Interviewer: The target is a TonB family protein from Mesorhizobium: MSAAIYACWKPPPGTAGMSLTLRFSLRRNGTLIGKPRATFSDLGTDSALNRAFVASILEALDEALPLPFSDSMGGAIAGRMLAPRFTATFERAS

The starting design is an antibody Fv: VH: QVQLQESGPGLVKPSETLSLTCTVSGFSGGLYFFHWVRQAPGKGLEWLGVIHSLDITFYNTPFTSRLTISVDTSKNQFSLKLSSVTAADTAVYYCARGKGRAIEHWGQGTLVTVSS VL: EIVLTQSPDFQSVTPKEKVTITCRASQSVSTDLHWYQQKPDQSPKLLIKHASQLMSGIPSRFSGSGSGTDFTLTINSLEAEDAATYYCQQSYTYRSTFGQGTKLEIK

Structure prediction before any mutation:
């Protein structure tokens, strides 16, 4: 489910360690119902970088949707509250 | 199909505030980036700023003190206010929309002239 | 600020010829570079997104390539209708920028 959204997500440089939980629901055809809401965030002190972090998550959602549900998957997901967490990971030292 | 239409006064006096509204029709829901871009006569494109449907904004650096972009998703509208205008702000103003950060749909543009 | 410098500023070209327009970024923009066509008295039109993804409805004679700092828009066999100004745009940062434009005219 969330894997398709994470695959579209490109965290901005400098956001390692930031996280946000985004709450939203989908229609049977994989499109959004209403507006997503952040229910948890752990951000930094740079307001522009914080906005870029949140915008990158919303862009990933925009690019991943509509999710290509089968009829049975669409029936199972429709109207359910989804709450994926987005965490920018640190680049490994080489 | 999605259409964007700019509206607002075509003539603004120096030192006043330029105010434009973009109305989006054919909207089927979802989240988008909404842009304002301008083009002075005979010049290139100048990106002014962007707002996401959830009120996250980014402005081109020279405009940060004068520019406000807002969105009202319940009306399918977003707007531009540019304060303290001079003749240098005379341009065609485009509203535009993209699902990602590429600008996929453009309005027809509206000429705004700043003149005494 | 990321500056995009296009080359050439202006080119007069013969139909059927291959045309190459370049865009150089002042720092890496990965593949977050897009190309627009603007015909006289018209709004810009997105041709190519993400360096190389041709938009639906755009003729296949248009192609794009590059990553990082150096990008190219190619028109393989110029048509008269391709006379326009072309712009690159980076979206690597949310404060986007446009190149200064390249004007193509028909000889």
């Amino acid at each position: 489910m969330s894997a398709a959204i994470y695959a579209c997500w490109k965290p901005p440089p400098g956001t390692a360690g930031m996280s946000l939980t985004l709450r939203f629901s989908l229609r049977r055809n994989g499109t959004l119902i209403g507006k997503p809401r952040a229910t948890f965030s752990d951000l930094g002190t740079d307001s522009a970088l914080n906005r870029a972090f949140v915008a990158s998550i919303l862009e990933a959602l925009d690019e991943a949707l509509p999710l290509p549900f089968s009829d049975s998957m669409g029936g199972a997901i429709a109207g359910r509250m989804l709450a994926p967490r987005f965490t920018a990971t640190f680049e490994r030292a080489s | 199909q999605v259409q964007l239409q700019e509206s607002g006064p075509g003539l603004v006096k120096p030192s006043e505030t330029l105010s434009l509204t973009c109305t989006v029709s054919g909207f089927s829901g979802g989240l988008y980036f909404f842009h304002w871009v301008r083009q002075a006569p005979g010049k290139g494109l100048e990106w002014l700023g962007v707002i996401h449907s959830l009120d996250i904004t980014f402005y081109n650096t020279p405009f940060t003190s004068r520019l406000t972009i807002s969105v009202d998703t319940s009306k399918n509208q977003f707007s531009l206010k540019l304060s303290s205008v001079t003749a240098a702000d005379t341009a065609v103003y485009y509203c535009a929309r993209g699902k990602g950060r590429a600008i996929e749909h453009w309005g027809q543009g509206t000429l705004v002239t700043v003149s005494s | 600020e990321i500056v995009l410098t296009q080359s050439p500023d202006f080119q007069s070209v013969t139909p059927k010829e291959k045309v190459t327009i370049t865009c150089r970024a002042s720092q890496s923009v990965s593949t977050d570079l897009h190309w627009y066509q603007q015909k006289p008295d018209q709004s810009p039109k997105l041709l190519i997104k993400h360096a190389s993804q041709l938009m639906s409805g755009i003729p296949s004679r248009f192609s794009g390539s590059g990553s990082g700092t150096d990008f190219t828009l190619t028109i393989n066999s110029l048509e008269a209708e391709d006379a326009a100004t072309y712009y690159c745009q980076q979206s690597y940062t949310y404060r986007s920028t446009f190149g200064q434009g390249t004007k193509l005219e028909i000889k």

With residues numbered sequentially along each chain, how does it sit?

Designer: Heavy H52, L54, I56 and F58 and light Y94 lie against the target's helical stretch from R51 to D62. Heavy R101 pairs with target E59, and heavy L31 touches a target loop at L32 and P36. All structures and binding effects here are computed, not measured, and may be mistaken.

Interviewer: What happens with heavy I56V and F58R plus light Y92G?

Designer: Computed binding goes down sharply. Heavy I56 and F58 normally cover the helix around target R51, while light Y92 grazes target P13. Arginine might repel R51, but the variant has no reliable pose to check.

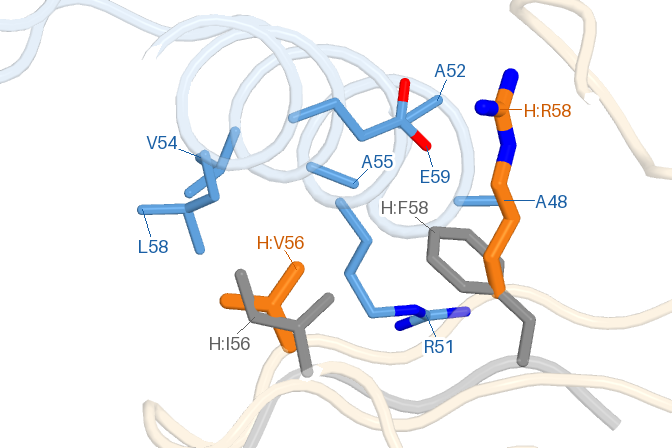
Heavy I56V and F58R near target R51, V54 and A55, with old side chains gray, new ones orange and target residues blue. These views use one predicted model apiece and draw its polar contacts as dashes; the text follows the consensus of the predictions, so the two can differ.

Interviewer: And heavy L31A with light Y94E?

Designer: A large predicted loss, with no dependable pose. Alanine may forfeit the loop contact, and glutamate puts negative charge where tyrosine hydrogen-bonds to target E59.

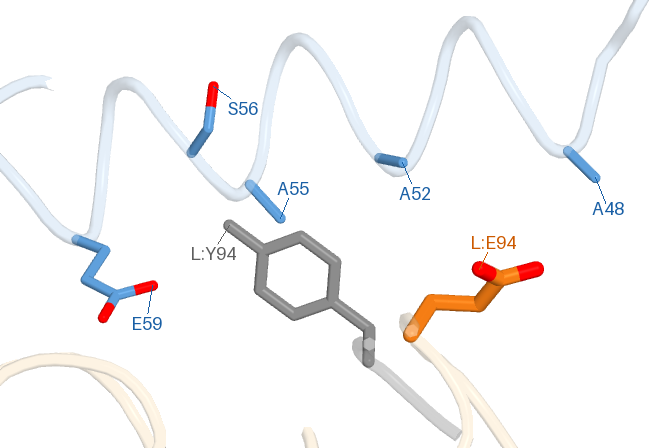
Light Y94E near target A55, S56 and E59.

Interviewer: Heavy L31M and R101H?

Designer: Predicted affinity decreases steeply, and placement is uncertain. Methionine could disturb the loop packing, or histidine could fit poorly against target E59.

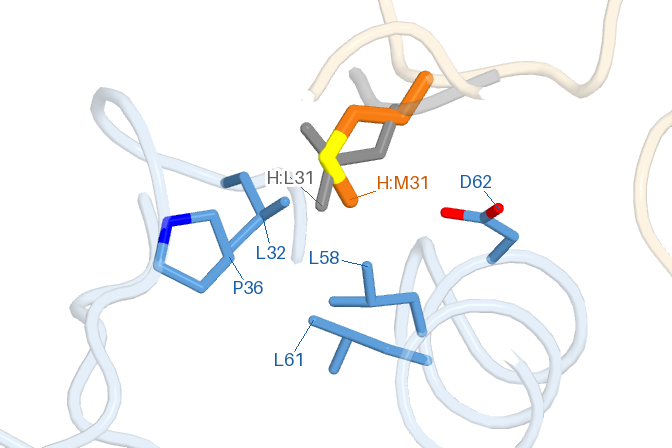
Heavy L31M near target L32 and P36.

Interviewer: Heavy L54Q, F58W and R101N together?

Designer: Computed binding goes far down. Together they make a hydrophobic contact with target L58 polar, enlarge the ring beside R51 and remove a salt bridge. Without a trustworthy pose, the cause stays open.

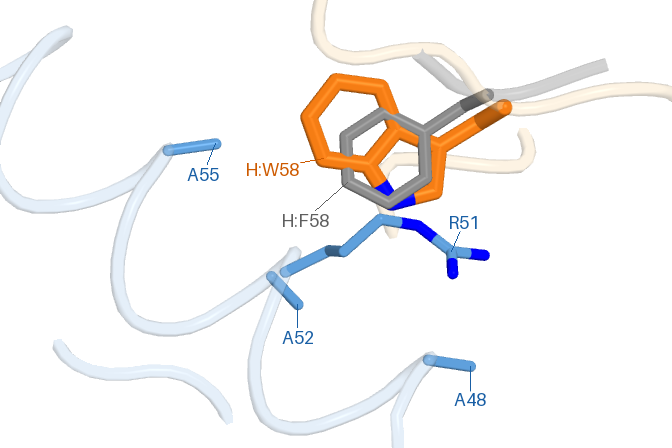
Heavy F58W near target R51, A52 and A55.

Interviewer: Heavy F33Y alone?

Designer: A large predicted loss. Phenylalanine rests against target E59, perhaps leaving no room for an added hydroxyl, though no settled pose confirms that.

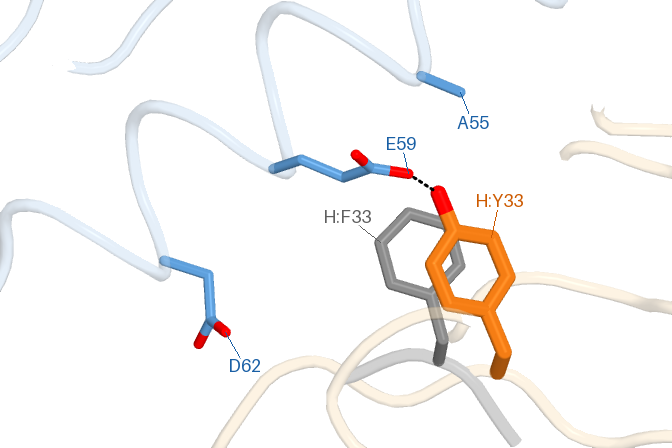
Heavy F33Y near target E59 and D62.

Interviewer: Heavy H52E and R101S with light Y94D?

Designer: Predicted affinity decreases greatly, leaving no convincing pose. The original side chains bond to target D62 and E59, so adding two acids while removing a positive charge probably creates repulsion.

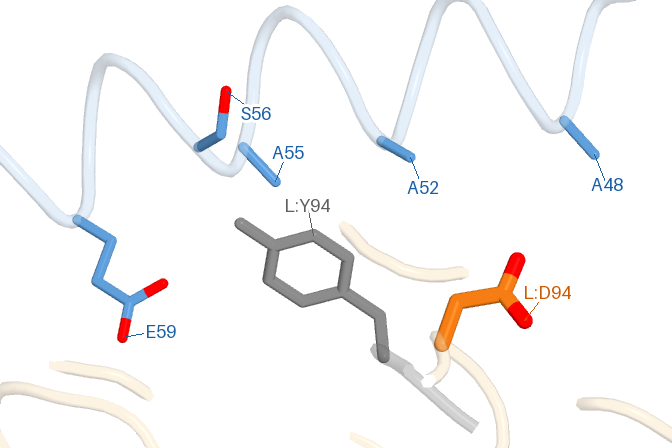
Light Y94D, laid onto the earlier pose, near target A55 and E59.

Interviewer: What about heavy R101K?

Designer: Computed binding is about level. Lysine still touches target E59 without the salt bridge, suggesting that bridge is dispensable. The start remains the working design.

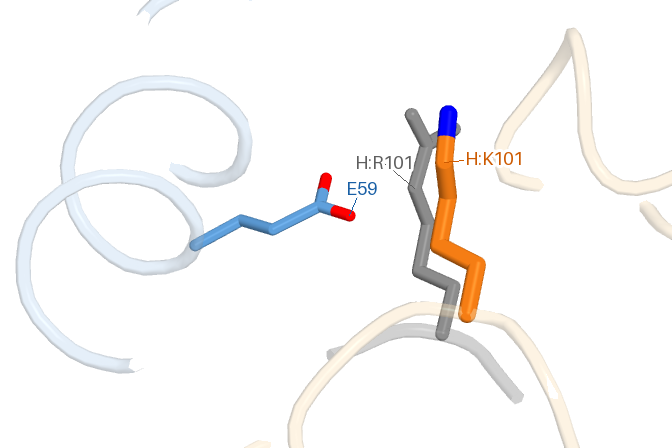
Heavy R101K beside target E59.

Interviewer: Heavy L54F?

Designer: Predicted affinity increases, and this becomes the working design. The ring keeps leucine's contacts with target K35, P36 and L58 and also reaches L32, while heavy I56 gains L58. That broader hydrophobic coverage may outweigh losing heavy T73's hydrogen bond to K35 and heavy L31's contact with P36.

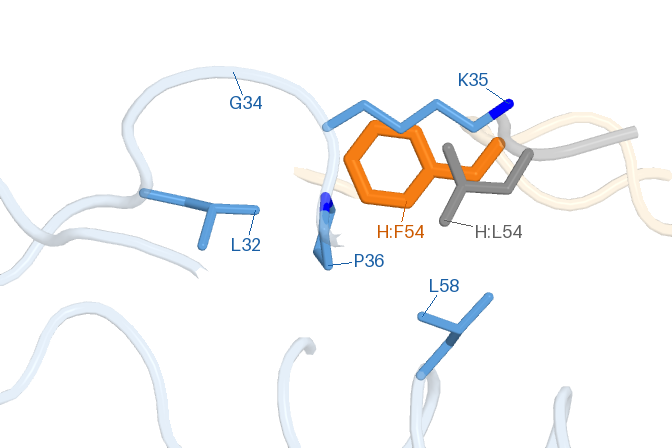
Heavy L54F among target L32, K35, P36 and L58.

Interviewer: Heavy F33I and H52Y, with F54L restoring the leucine?

Designer: A large predicted gain, and all three enter the working design. Heavy I33 touches target D62 as well as E59. Heavy Y52 trades histidine's hydrogen bond to D62 for one to E59, and lies along A55 and L58. Heavy L54 keeps only L58, but heavy L31 now reaches L58 and L61, and heavy G30 bonds to target G34, backbone to backbone. The helix seems better seated, though no single replacement can take the credit.

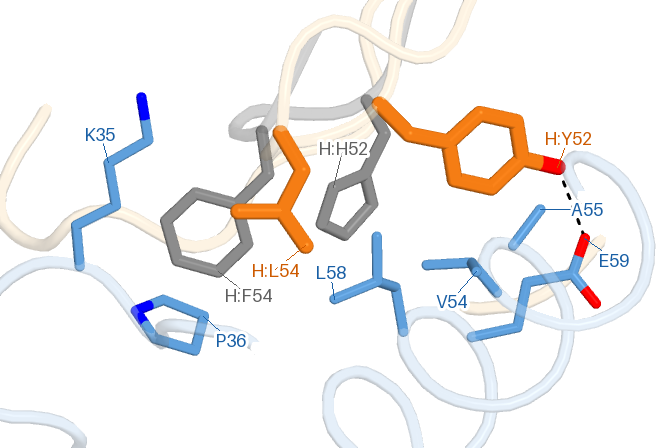
Heavy F54L and H52Y near target A55, L58 and E59, with the old binder laid onto the new pose.

Interviewer: What does heavy Y52F do?

Designer: Predicted affinity is essentially unchanged, so tyrosine stays. The hydrogen bond to target E59 disappears while contact with A55 and L58 persists, suggesting the ring matters more than its hydroxyl.

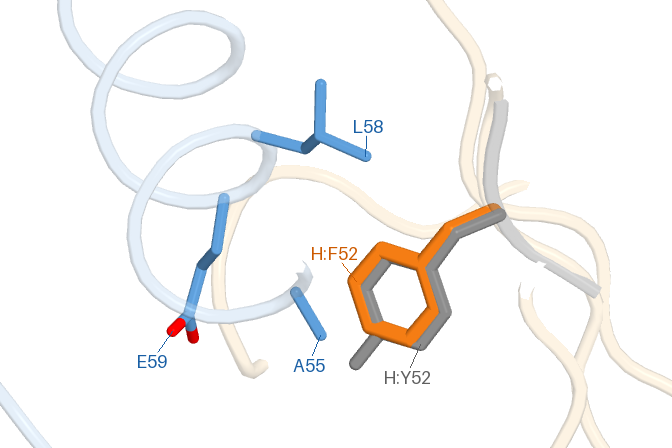
Heavy Y52F against target A55, L58 and E59.

Interviewer: Heavy Y52R with I56F?

Designer: Computed binding goes down a long way. Arginine forms a salt bridge with target E59 but abandons A55 and L58, while heavy 56 exchanges R51 for A55. The backbone bond to target G34 also goes. Charge pairing apparently cannot make up for the altered packing.

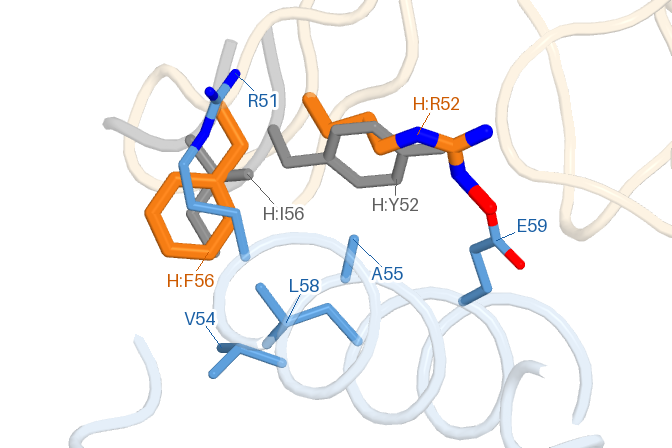
Heavy Y52R and I56F near target V54, A55, L58 and E59.

Interviewer: Heavy L31I?

Designer: No clear predicted change, so leucine stays. Isoleucine touches the same target residues, L32, L58, L61 and D62, which may be why losing several backbone hydrogen bonds elsewhere costs little.

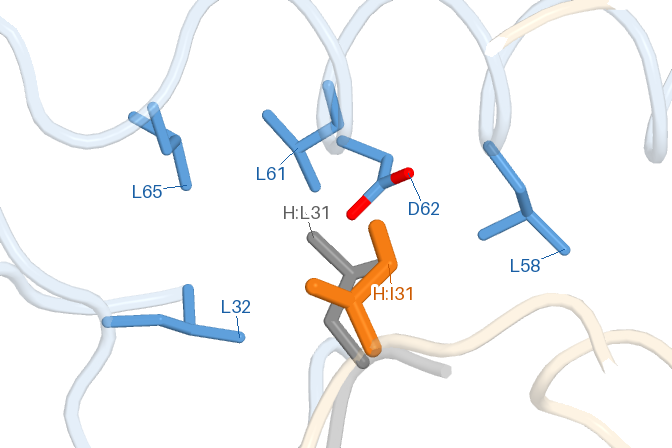
Heavy L31I among target L32, L58, L61 and D62.

Interviewer: Heavy K99S and light Y94L?

Designer: Computed binding holds steady, and neither is kept. Serine loses lysine's hydrogen bonds to the backbone of target D62 and L65. Leucine retains A52 but releases A55 and E59. Those lost contacts look optional here.

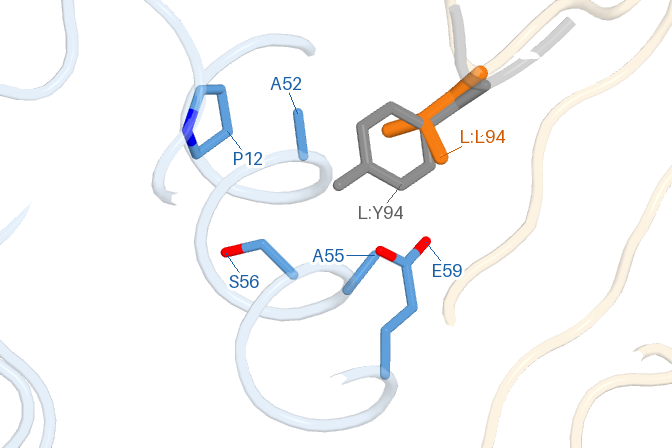
Light Y94L near target A52, A55 and E59.

Interviewer: Heavy S53A, T57Y and F58A?

Designer: Predicted affinity barely moves, so the working design stands. Heavy 53 loosens from target L58, heavy 57 loses its backbone hydrogen bond to R51, and heavy 58 leaves R51 and A55. New contacts with target K10 and P13 may compensate.

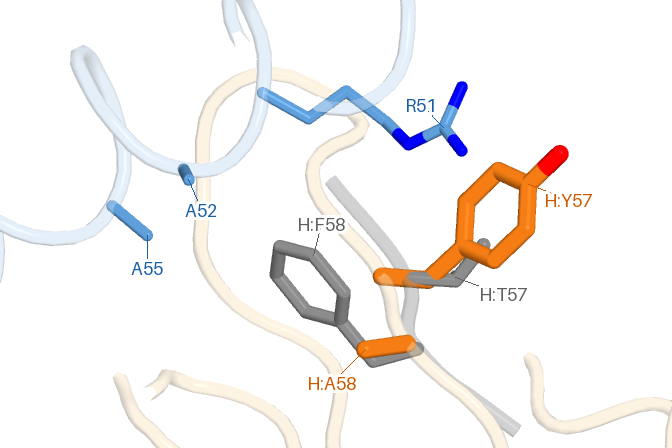
Heavy F58A and T57Y near target R51 and A55.

Interviewer: Heavy R101Q with light Y94T?

Designer: Computed binding goes up, making this the working design. Glutamine gives up the salt bridge to target E59, and threonine keeps only A52. Meanwhile light D32 pairs with target R92, light H50 hydrogen-bonds to K10, and light Y92 meets P13. Smaller, neutral side chains may let the light chain approach these basic loops, but the two effects cannot be separated.

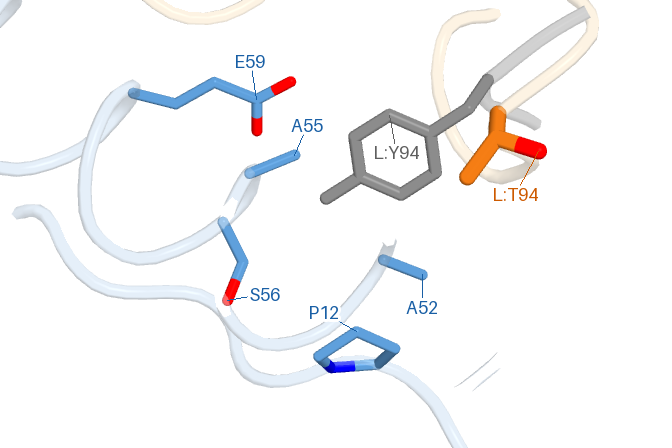
Light Y94T near target A52, A55 and E59.

Interviewer: Heavy L31F and I56W?

Designer: A large predicted loss. Phenylalanine swaps target L61 for P36, tryptophan adds R51 to its V54 contact, and heavy L54 comes off target L58. The extra bulk may unseat the helix.

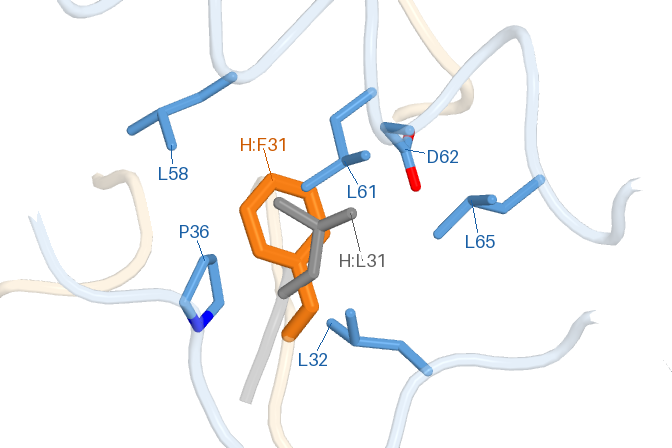
Heavy L31F near target L32, P36, L58 and L61.

Interviewer: Heavy Q101K and light Y92K?

Designer: Predicted affinity stays about the same, and neither is adopted. Heavy K101 restores a salt bridge to target E59, but light K92 loses tyrosine's contacts with P13 and R92. The bonds from light D32 to R92 and light H50 to K10 also vanish, plausibly cancelling any benefit.

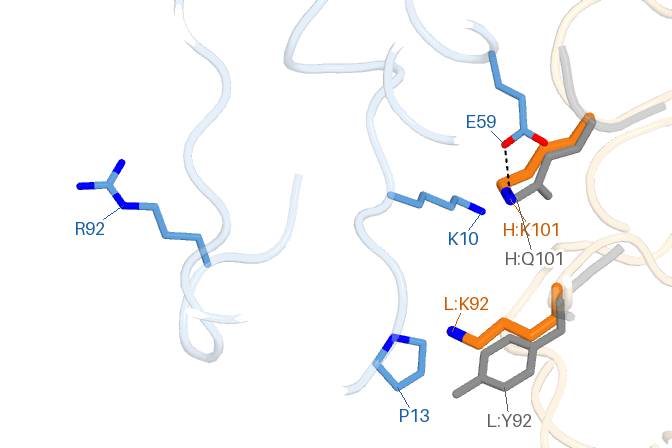
Heavy Q101K and light Y92K near target K10, P13, E59 and R92.

Interviewer: Which design ranks highest overall?

Designer: The one carrying heavy F33I, H52Y and R101Q with light Y94T, a large predicted gain over the start: VH: QVQLQESGPGLVKPSETLSLTCTVSGFSGGLYIFHWVRQAPGKGLEWLGVIYSLDITFYNTPFTSRLTISVDTSKNQFSLKLSSVTAADTAVYYCARGKGQAIEHWGQGTLVTVSS VL: EIVLTQSPDFQSVTPKEKVTITCRASQSVSTDLHWYQQKPDQSPKLLIKHASQLMSGIPSRFSGSGSGTDFTLTINSLEAEDAATYYCQQSYTTRSTFGQGTKLEIK

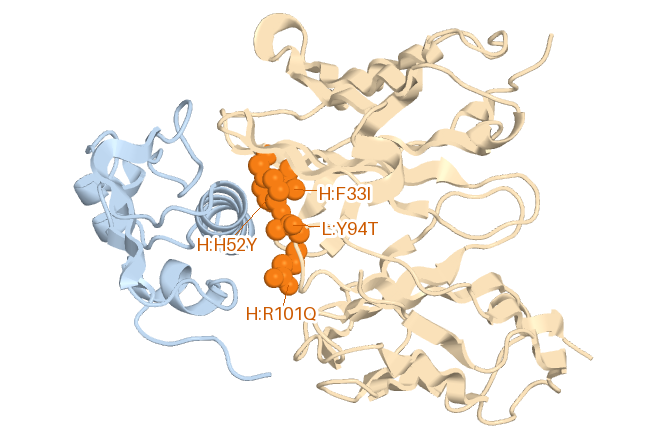
The final complex, with the target pale blue, the binder pale orange and side chains that differ from the start as orange spheres.

Interviewer: What does this target want from a binder?

Designer: The predictions favor a close hydrophobic fit around target L58: medium aliphatic side chains at heavy 31, 33, 54 and 56, with tyrosine or phenylalanine at heavy 52. Phenylalanine at heavy 54 also helps in the starting setting. Around that core, heavy R97 and light K49 pair with target D62 and E63, and light D32 with K10 and R92, though none of the three is varied. Glutamine at heavy 101 and threonine at light 94 are favored as a pair, and a salt bridge to target E59 appears unnecessary.

They disfavor tyrosine at heavy 33. From combined replacements, and so less certainly, they also warn against acids facing target E59 and D62, arginine at heavy 52, and bulky aromatics at heavy 31 and 56.